# Changing a nanobody against a RusA-like endonuclease

The target is a Holliday junction resolvase RusA-like endonuclease from Alphaproteobacteria.

Target sequence: MTSIHITVPGTPQGKGRARFGNGRTYTPAKTVAYEGLIALAAEQAMGACEKLEGPVFLTITATFDIPKSRAKKVAKTMVNGIAWHTAKPDGDNILKAVGDGLNGIVWKDDSQVAFSKCMKMYGEKPGLDILVEVLP

Starting nanobody, numbered sequentially along the chain: QVKLEESGGGLVQAGGSLRLSCAASGRTFGELFTGWFRQTPGKERELVAAISWDGGSTHYADSVKGRFTISRDNAKSTVYLQMNSLKPEDTAVYYCAAINLDTKEFYWGPGTQVTVSS

All structures and shifts in binding described here are computed, not measured.

## 1. A50R, H59F, I99L, F106W

In the starting nanobody, our first reference, A50 and I99 graze target L40, H59 rests on target P9 and L37, and F106 covers target L40, E43 and I105.

The mutant ranks worse and is dropped. The model cannot place it reliably. Three side chains grow, so crowding is plausible, but no single change can be blamed.

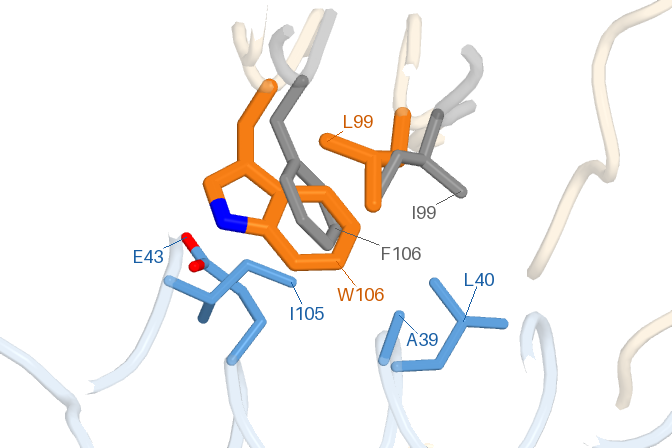
F106W and I99L overlaid on the reference pose near target A39, L40, E43 and I105, with old side chains gray, new ones orange and target residues blue. Throughout, dashed lines are the polar contacts of just the one model drawn; the discussion ignores those that don't recur across predictions.

## 2. I99V

I99, in CDR3, lightly brushes target A39, L40 and I105.

Predicted affinity rises, making this the reference. Valine, one carbon shorter, still brushes A39 and L40 but no longer reaches I105. The contacts don't explain the gain, though a smaller residue may let its neighbors settle.

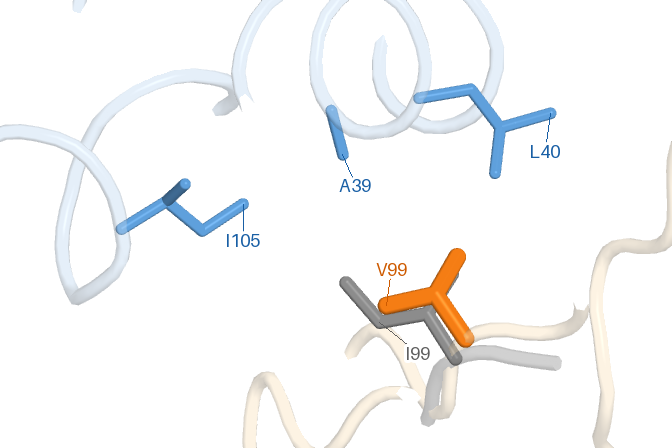
I99V with target A39, L40 and I105.

## 3. S57K, V99L, L101F, F106I

S57 skims target A33, and V99 skims A39 and L40. Binder L101 lies against target V32 and G36, while F106 spans A39, L40, E43 and I105.

Computed binding goes down sharply, so the reference stays. The nanobody docks differently: K57 hydrogen-bonds to the backbone of target C49, F101 meets Q44 and A45, and L99 and I106 both reach P9. Together, the changes seem to spoil the original fit.

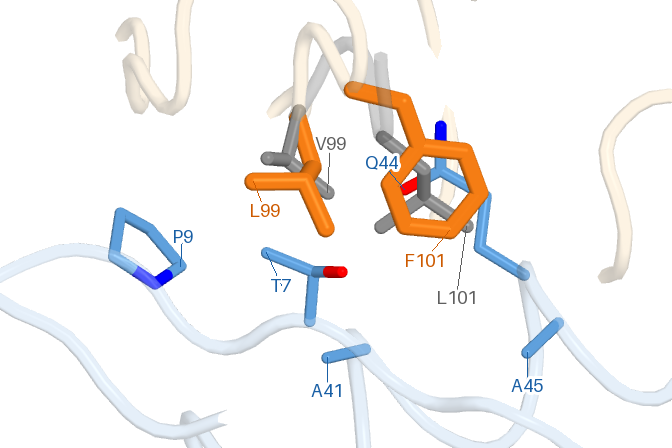
L101F and V99L with target P9, A41, Q44 and A45, the old binder overlaid on the new pose.

## 4. T28G, F33M, S57N, E105R

F33, in CDR1, sits against the target helix at A33, G36, L37 and L40. Binder S57 grazes target A33, while T28 and E105 have no lasting contacts.

This mutant is a better predicted binder and takes over as the reference. M33 keeps all four partners, N57 settles onto target A33, and V99 closes in on L40. G28 and R105 stay clear. Flexible methionine may follow the helix better than a rigid ring, though the credit belongs to the group.

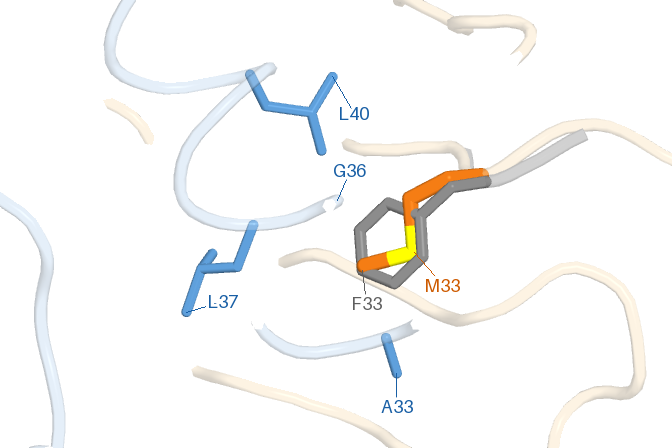
F33M with target A33, G36, L37 and L40.

## 5. A50S, A97M, L101I, F106V

A50 lies just within reach of target L37 and L40, and A97 has no regular partner. L101 contacts target V32 and G36, and F106 covers the A39, L40, E43 and I105 patch.

The result ranks far worse and is set aside. S50 and I101 keep the old contacts, and M97 reaches target L40 and E43, but V106 retains only E43. Losing the ring's nonpolar coverage is a likely cost.

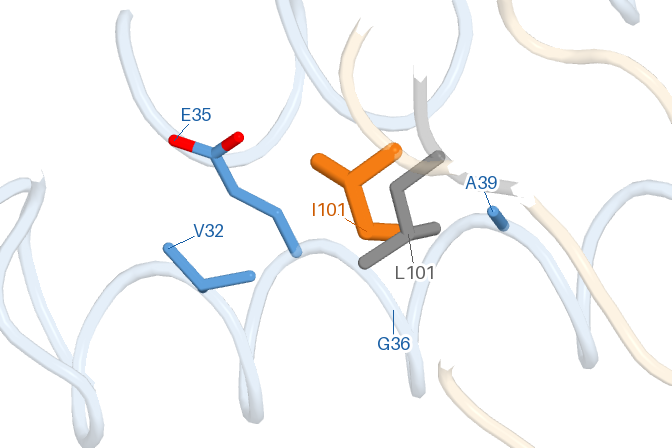
L101I with target V32, E35, G36 and A39.

## 6. G35L

Binder G35, in CDR1, has no side chain and no consistent target contact.

Predicted affinity falls steeply, and glycine stays. The nanobody adopts another pose, with L35 against target V32 and A33. The original arrangement probably has no room for leucine here.

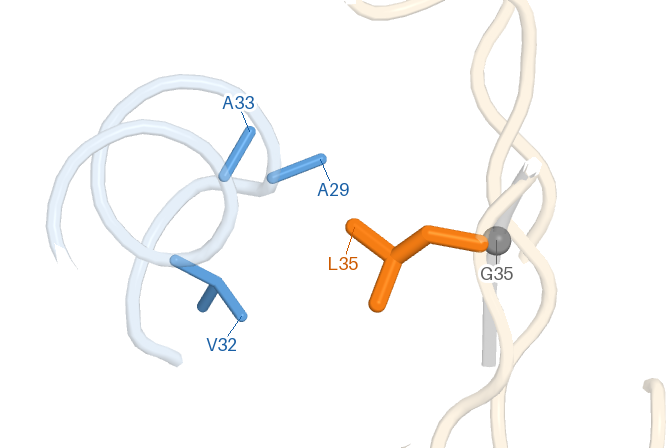
G35L with target A29, V32 and A33, the old binder overlaid on the new pose.

## 7. D102S

D102 sits in CDR3 without engaging the target.

Computed binding is about the same, so the reference stands. Serine makes no steady contact either, which suggests that this charge matters little.

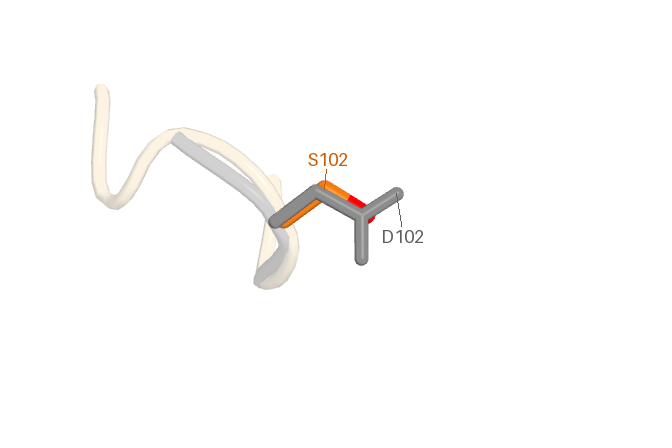
D102S, with no target residue close enough to draw.

## 8. A50F, A97M, L101V, F106W

A50 skims target L37 and L40, while A97 makes no firm contact. L101 leans on target V32 and G36, and F106 on A39, L40, E43 and I105.

This combination is predicted to bind much worse and is discarded. No dependable pose emerges. Added bulk at binder positions 50, 97 and 106, all near target L40, could keep the surfaces apart.

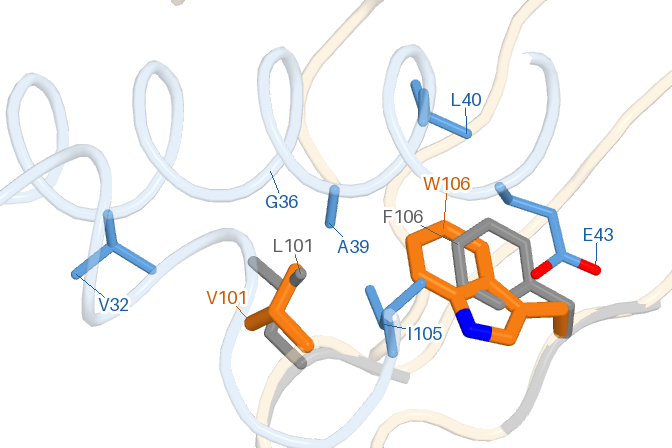
F106W and L101V overlaid on the reference pose near target V32, G36, L40 and I105.

## 9. G30S, T34V, D102S, T103V

Of these four CDR1 and CDR3 residues, only T34 reaches the target, brushing L40.

The mutant ranks better and becomes the reference. V34 still only brushes L40, and the other three remain out of contact. Binder L47 picks up target P9, while M33 loses target L40 and K104 loses target G104.

These shifts don't explain the gain. D102S was neutral alone, so the other changes may be responsible, perhaps through loop shape.

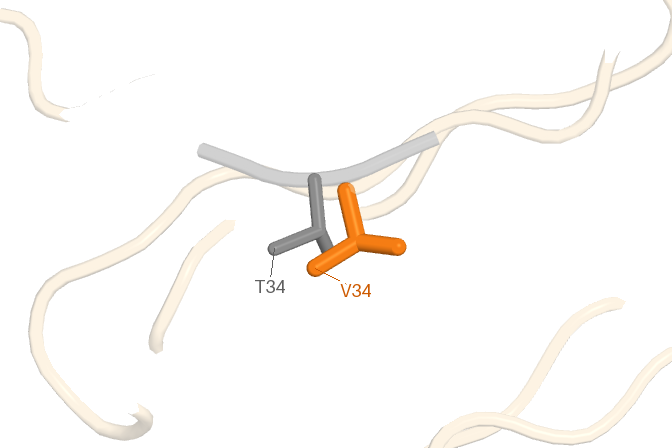
T34V, with no target residue close enough to draw.

## 10. V34D, A97V, L101E, F106I

V34 and A97 both graze target L40. L101 now rests on target G36, and F106 still covers A39, L40, E43 and I105.

Computed binding goes down, leaving the reference in place. E101 puts a negative charge near target E35, where repulsion is likely. D34 and I106 both lose L40, and binder R45 loses its hydrogen bond to target Q44. New contacts from binder L32, F37 and L47 apparently don't compensate.

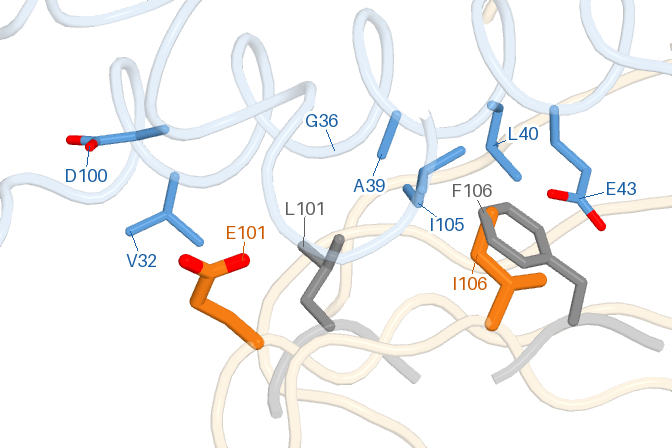
F106I and L101E with target G36, A39, L40, E43 and I105.

## 11. W53G, A97S, L101V, F106N

W53, in CDR2, lies over target V32 and A33. A97 skims target L40, L101 meets G36, and F106 fills the patch around L40 and I105.

This is a much poorer predicted binder, and it is not kept. G53 loses contact, V101 only brushes the helix, and N106 holds just target E43. Hydrogen bonds from binder R45, K104 and W108 also disappear. Removing two aromatic rings probably leaves too little nonpolar surface buried.

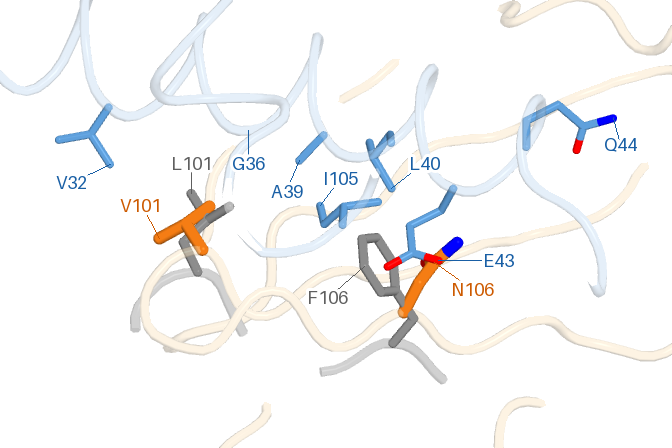
F106N and L101V with target V32, G36, L40, E43 and I105.

## 12. G56D

G56 is a CDR2 residue with no stable target contact.

Predicted affinity is essentially unchanged, and the reference keeps its glycine. Aspartate finds no partner either, so the position is probably exposed enough to tolerate a charge.

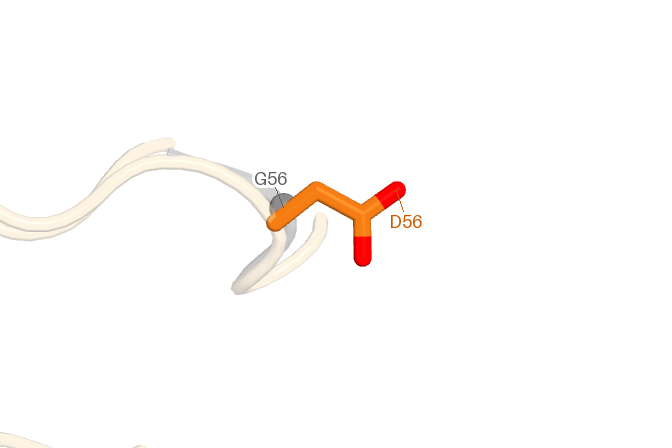
G56D, with no target residue close enough to draw.

## 13. M33I, G35Y, W53F, F106Q

Binder M33 contacts target A33, G36 and L37, and G35 now just reaches L40. W53 covers target V32 and A33, and F106 the patch from A39 to I105.

The mutant ranks far below the reference and is dropped. The pose shifts, and Y35 hydrogen-bonds to the backbone of target A33 and L37. However, I33 touches only target V32, F53 loses contact, Q106 loses A39, and binder F37 and R45 let go of Q44. As with leucine, bulk at position 35 may displace the nanobody.

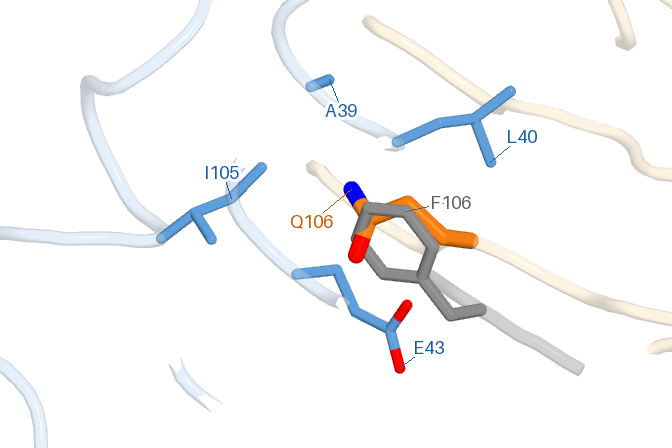
F106Q with target A39, L40, E43 and I105.

## 14. A50I, W53F, N57R, H59M

All four lie in CDR2. A50 grazes target L37 and L40, W53 covers V32 and A33, N57 meets A33, and H59 meets L37.

Computed binding goes down a long way, so none is carried forward. I50 presses against target L37 and L40, R57 adds A29 and K30, and M59 adds Y34. Yet F53 only skims V32, M33 loses L37, and W108 loses its hydrogen bond to target E43. The smaller ring may hurt, as may placing arginine beside the positive target K30.

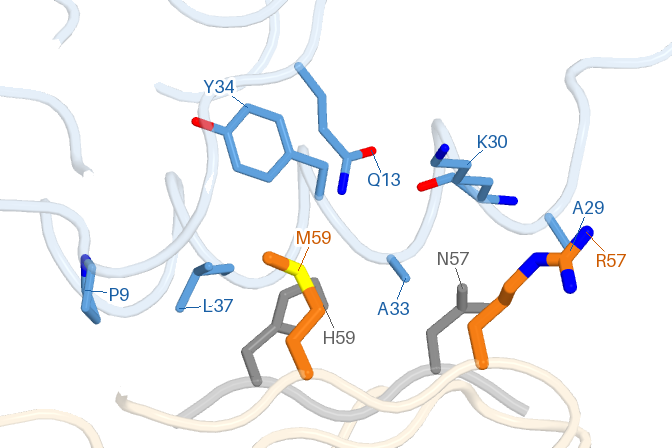
H59M and N57R with target A29, K30, A33, Y34 and L37.

## 15. S52D, H59Q, L101E, F106Y

S52 brushes target A33, H59 rests on L37, and L101 on G36. F106 sits over target A39, L40, E43 and I105.

Predicted affinity falls heavily, and the reference holds. The model finds no convincing pose. Two new acids and a hydroxyl may suit this largely nonpolar surface poorly, especially with target E35 near binder position 101.

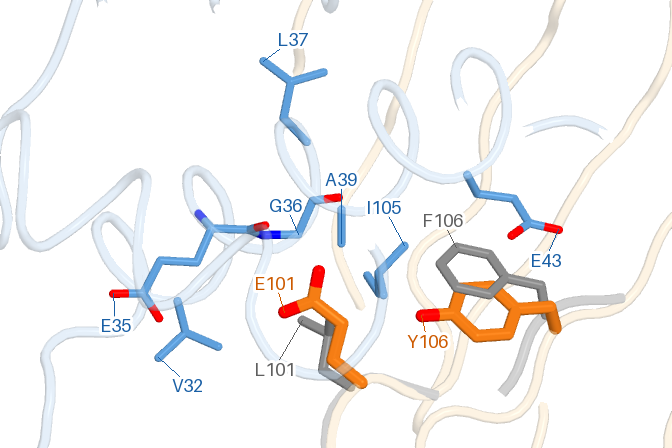
F106Y and L101E overlaid on the reference pose near target E35, G36, E43 and I105.

## 16. F106L

Here the CDR3 ring contacting target A39, L40, E43 and I105 is changed alone.

The mutant is predicted to bind far worse, has no reliable pose, and is discarded. Leucine is also hydrophobic, so the patch seems to need phenylalanine's size and flat shape. That fits every earlier mutant replacing F106, whether with a smaller or a larger residue.

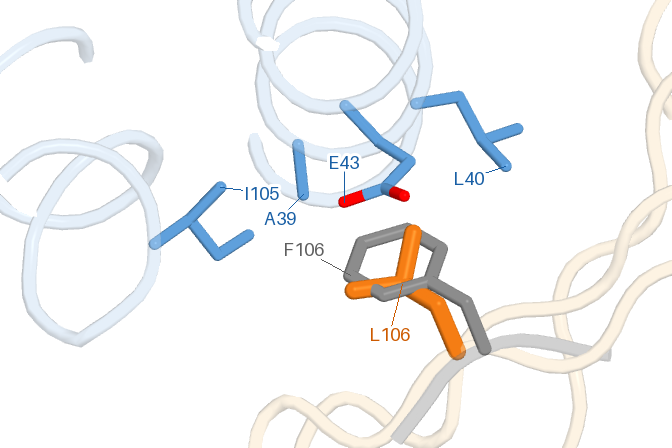
F106L with target A39, L40, E43 and I105.

## What this target wants

The best design is mutant 9, which ranks far better than the start and has a confidently predicted interface. It carries T28G, G30S, F33M, T34V, S57N, I99V, D102S, T103V and E105R.

Final sequence: QVKLEESGGGLVQAGGSLRLSCAASGRGFSELMVGWFRQTPGKERELVAAISWDGGNTHYADSVKGRFTISRDNAKSTVYLQMNSLKPEDTAVYYCAAVNLSVKRFYWGPGTQVTVSS

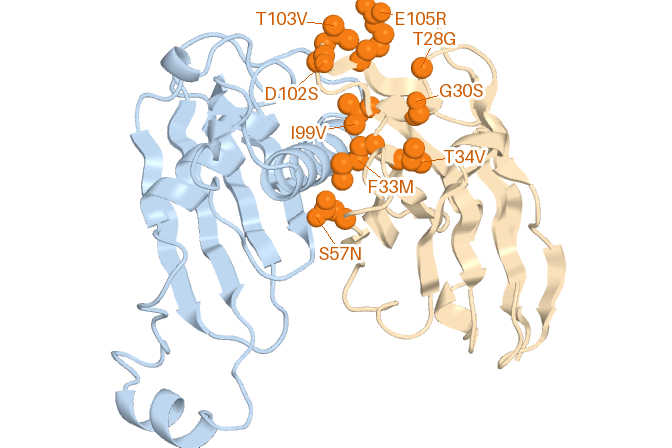
The final complex, with the target pale blue, the binder pale orange and changed side chains as orange spheres.

The predictions favor close, mostly nonpolar packing along the target helix from V32 to Q44. Single changes give the clearest guidance for the binder: phenylalanine at 106 over target A39, L40, E43 and I105, valine at 99 beside L40, and glycine at 35.

Grouped changes give weaker support to binder tryptophan at 53 over target V32 and A33, methionine at 33 and leucine at 101 along the helix, asparagine at 57, histidine at 59, and alanines at 50 and 97.

Several binder contacts were never varied directly. F37 and L47 supply nonpolar packing, while R45 hydrogen-bonds with target Q44, W108 with E43, and K104 with the backbone of D100 and N103.

The predictions argue against replacing binder F106, adding bulk at 35 and, less certainly, crowding target L40 or placing an acid near target E35. Extra contacts are no guarantee of better predicted binding when established ones are lost.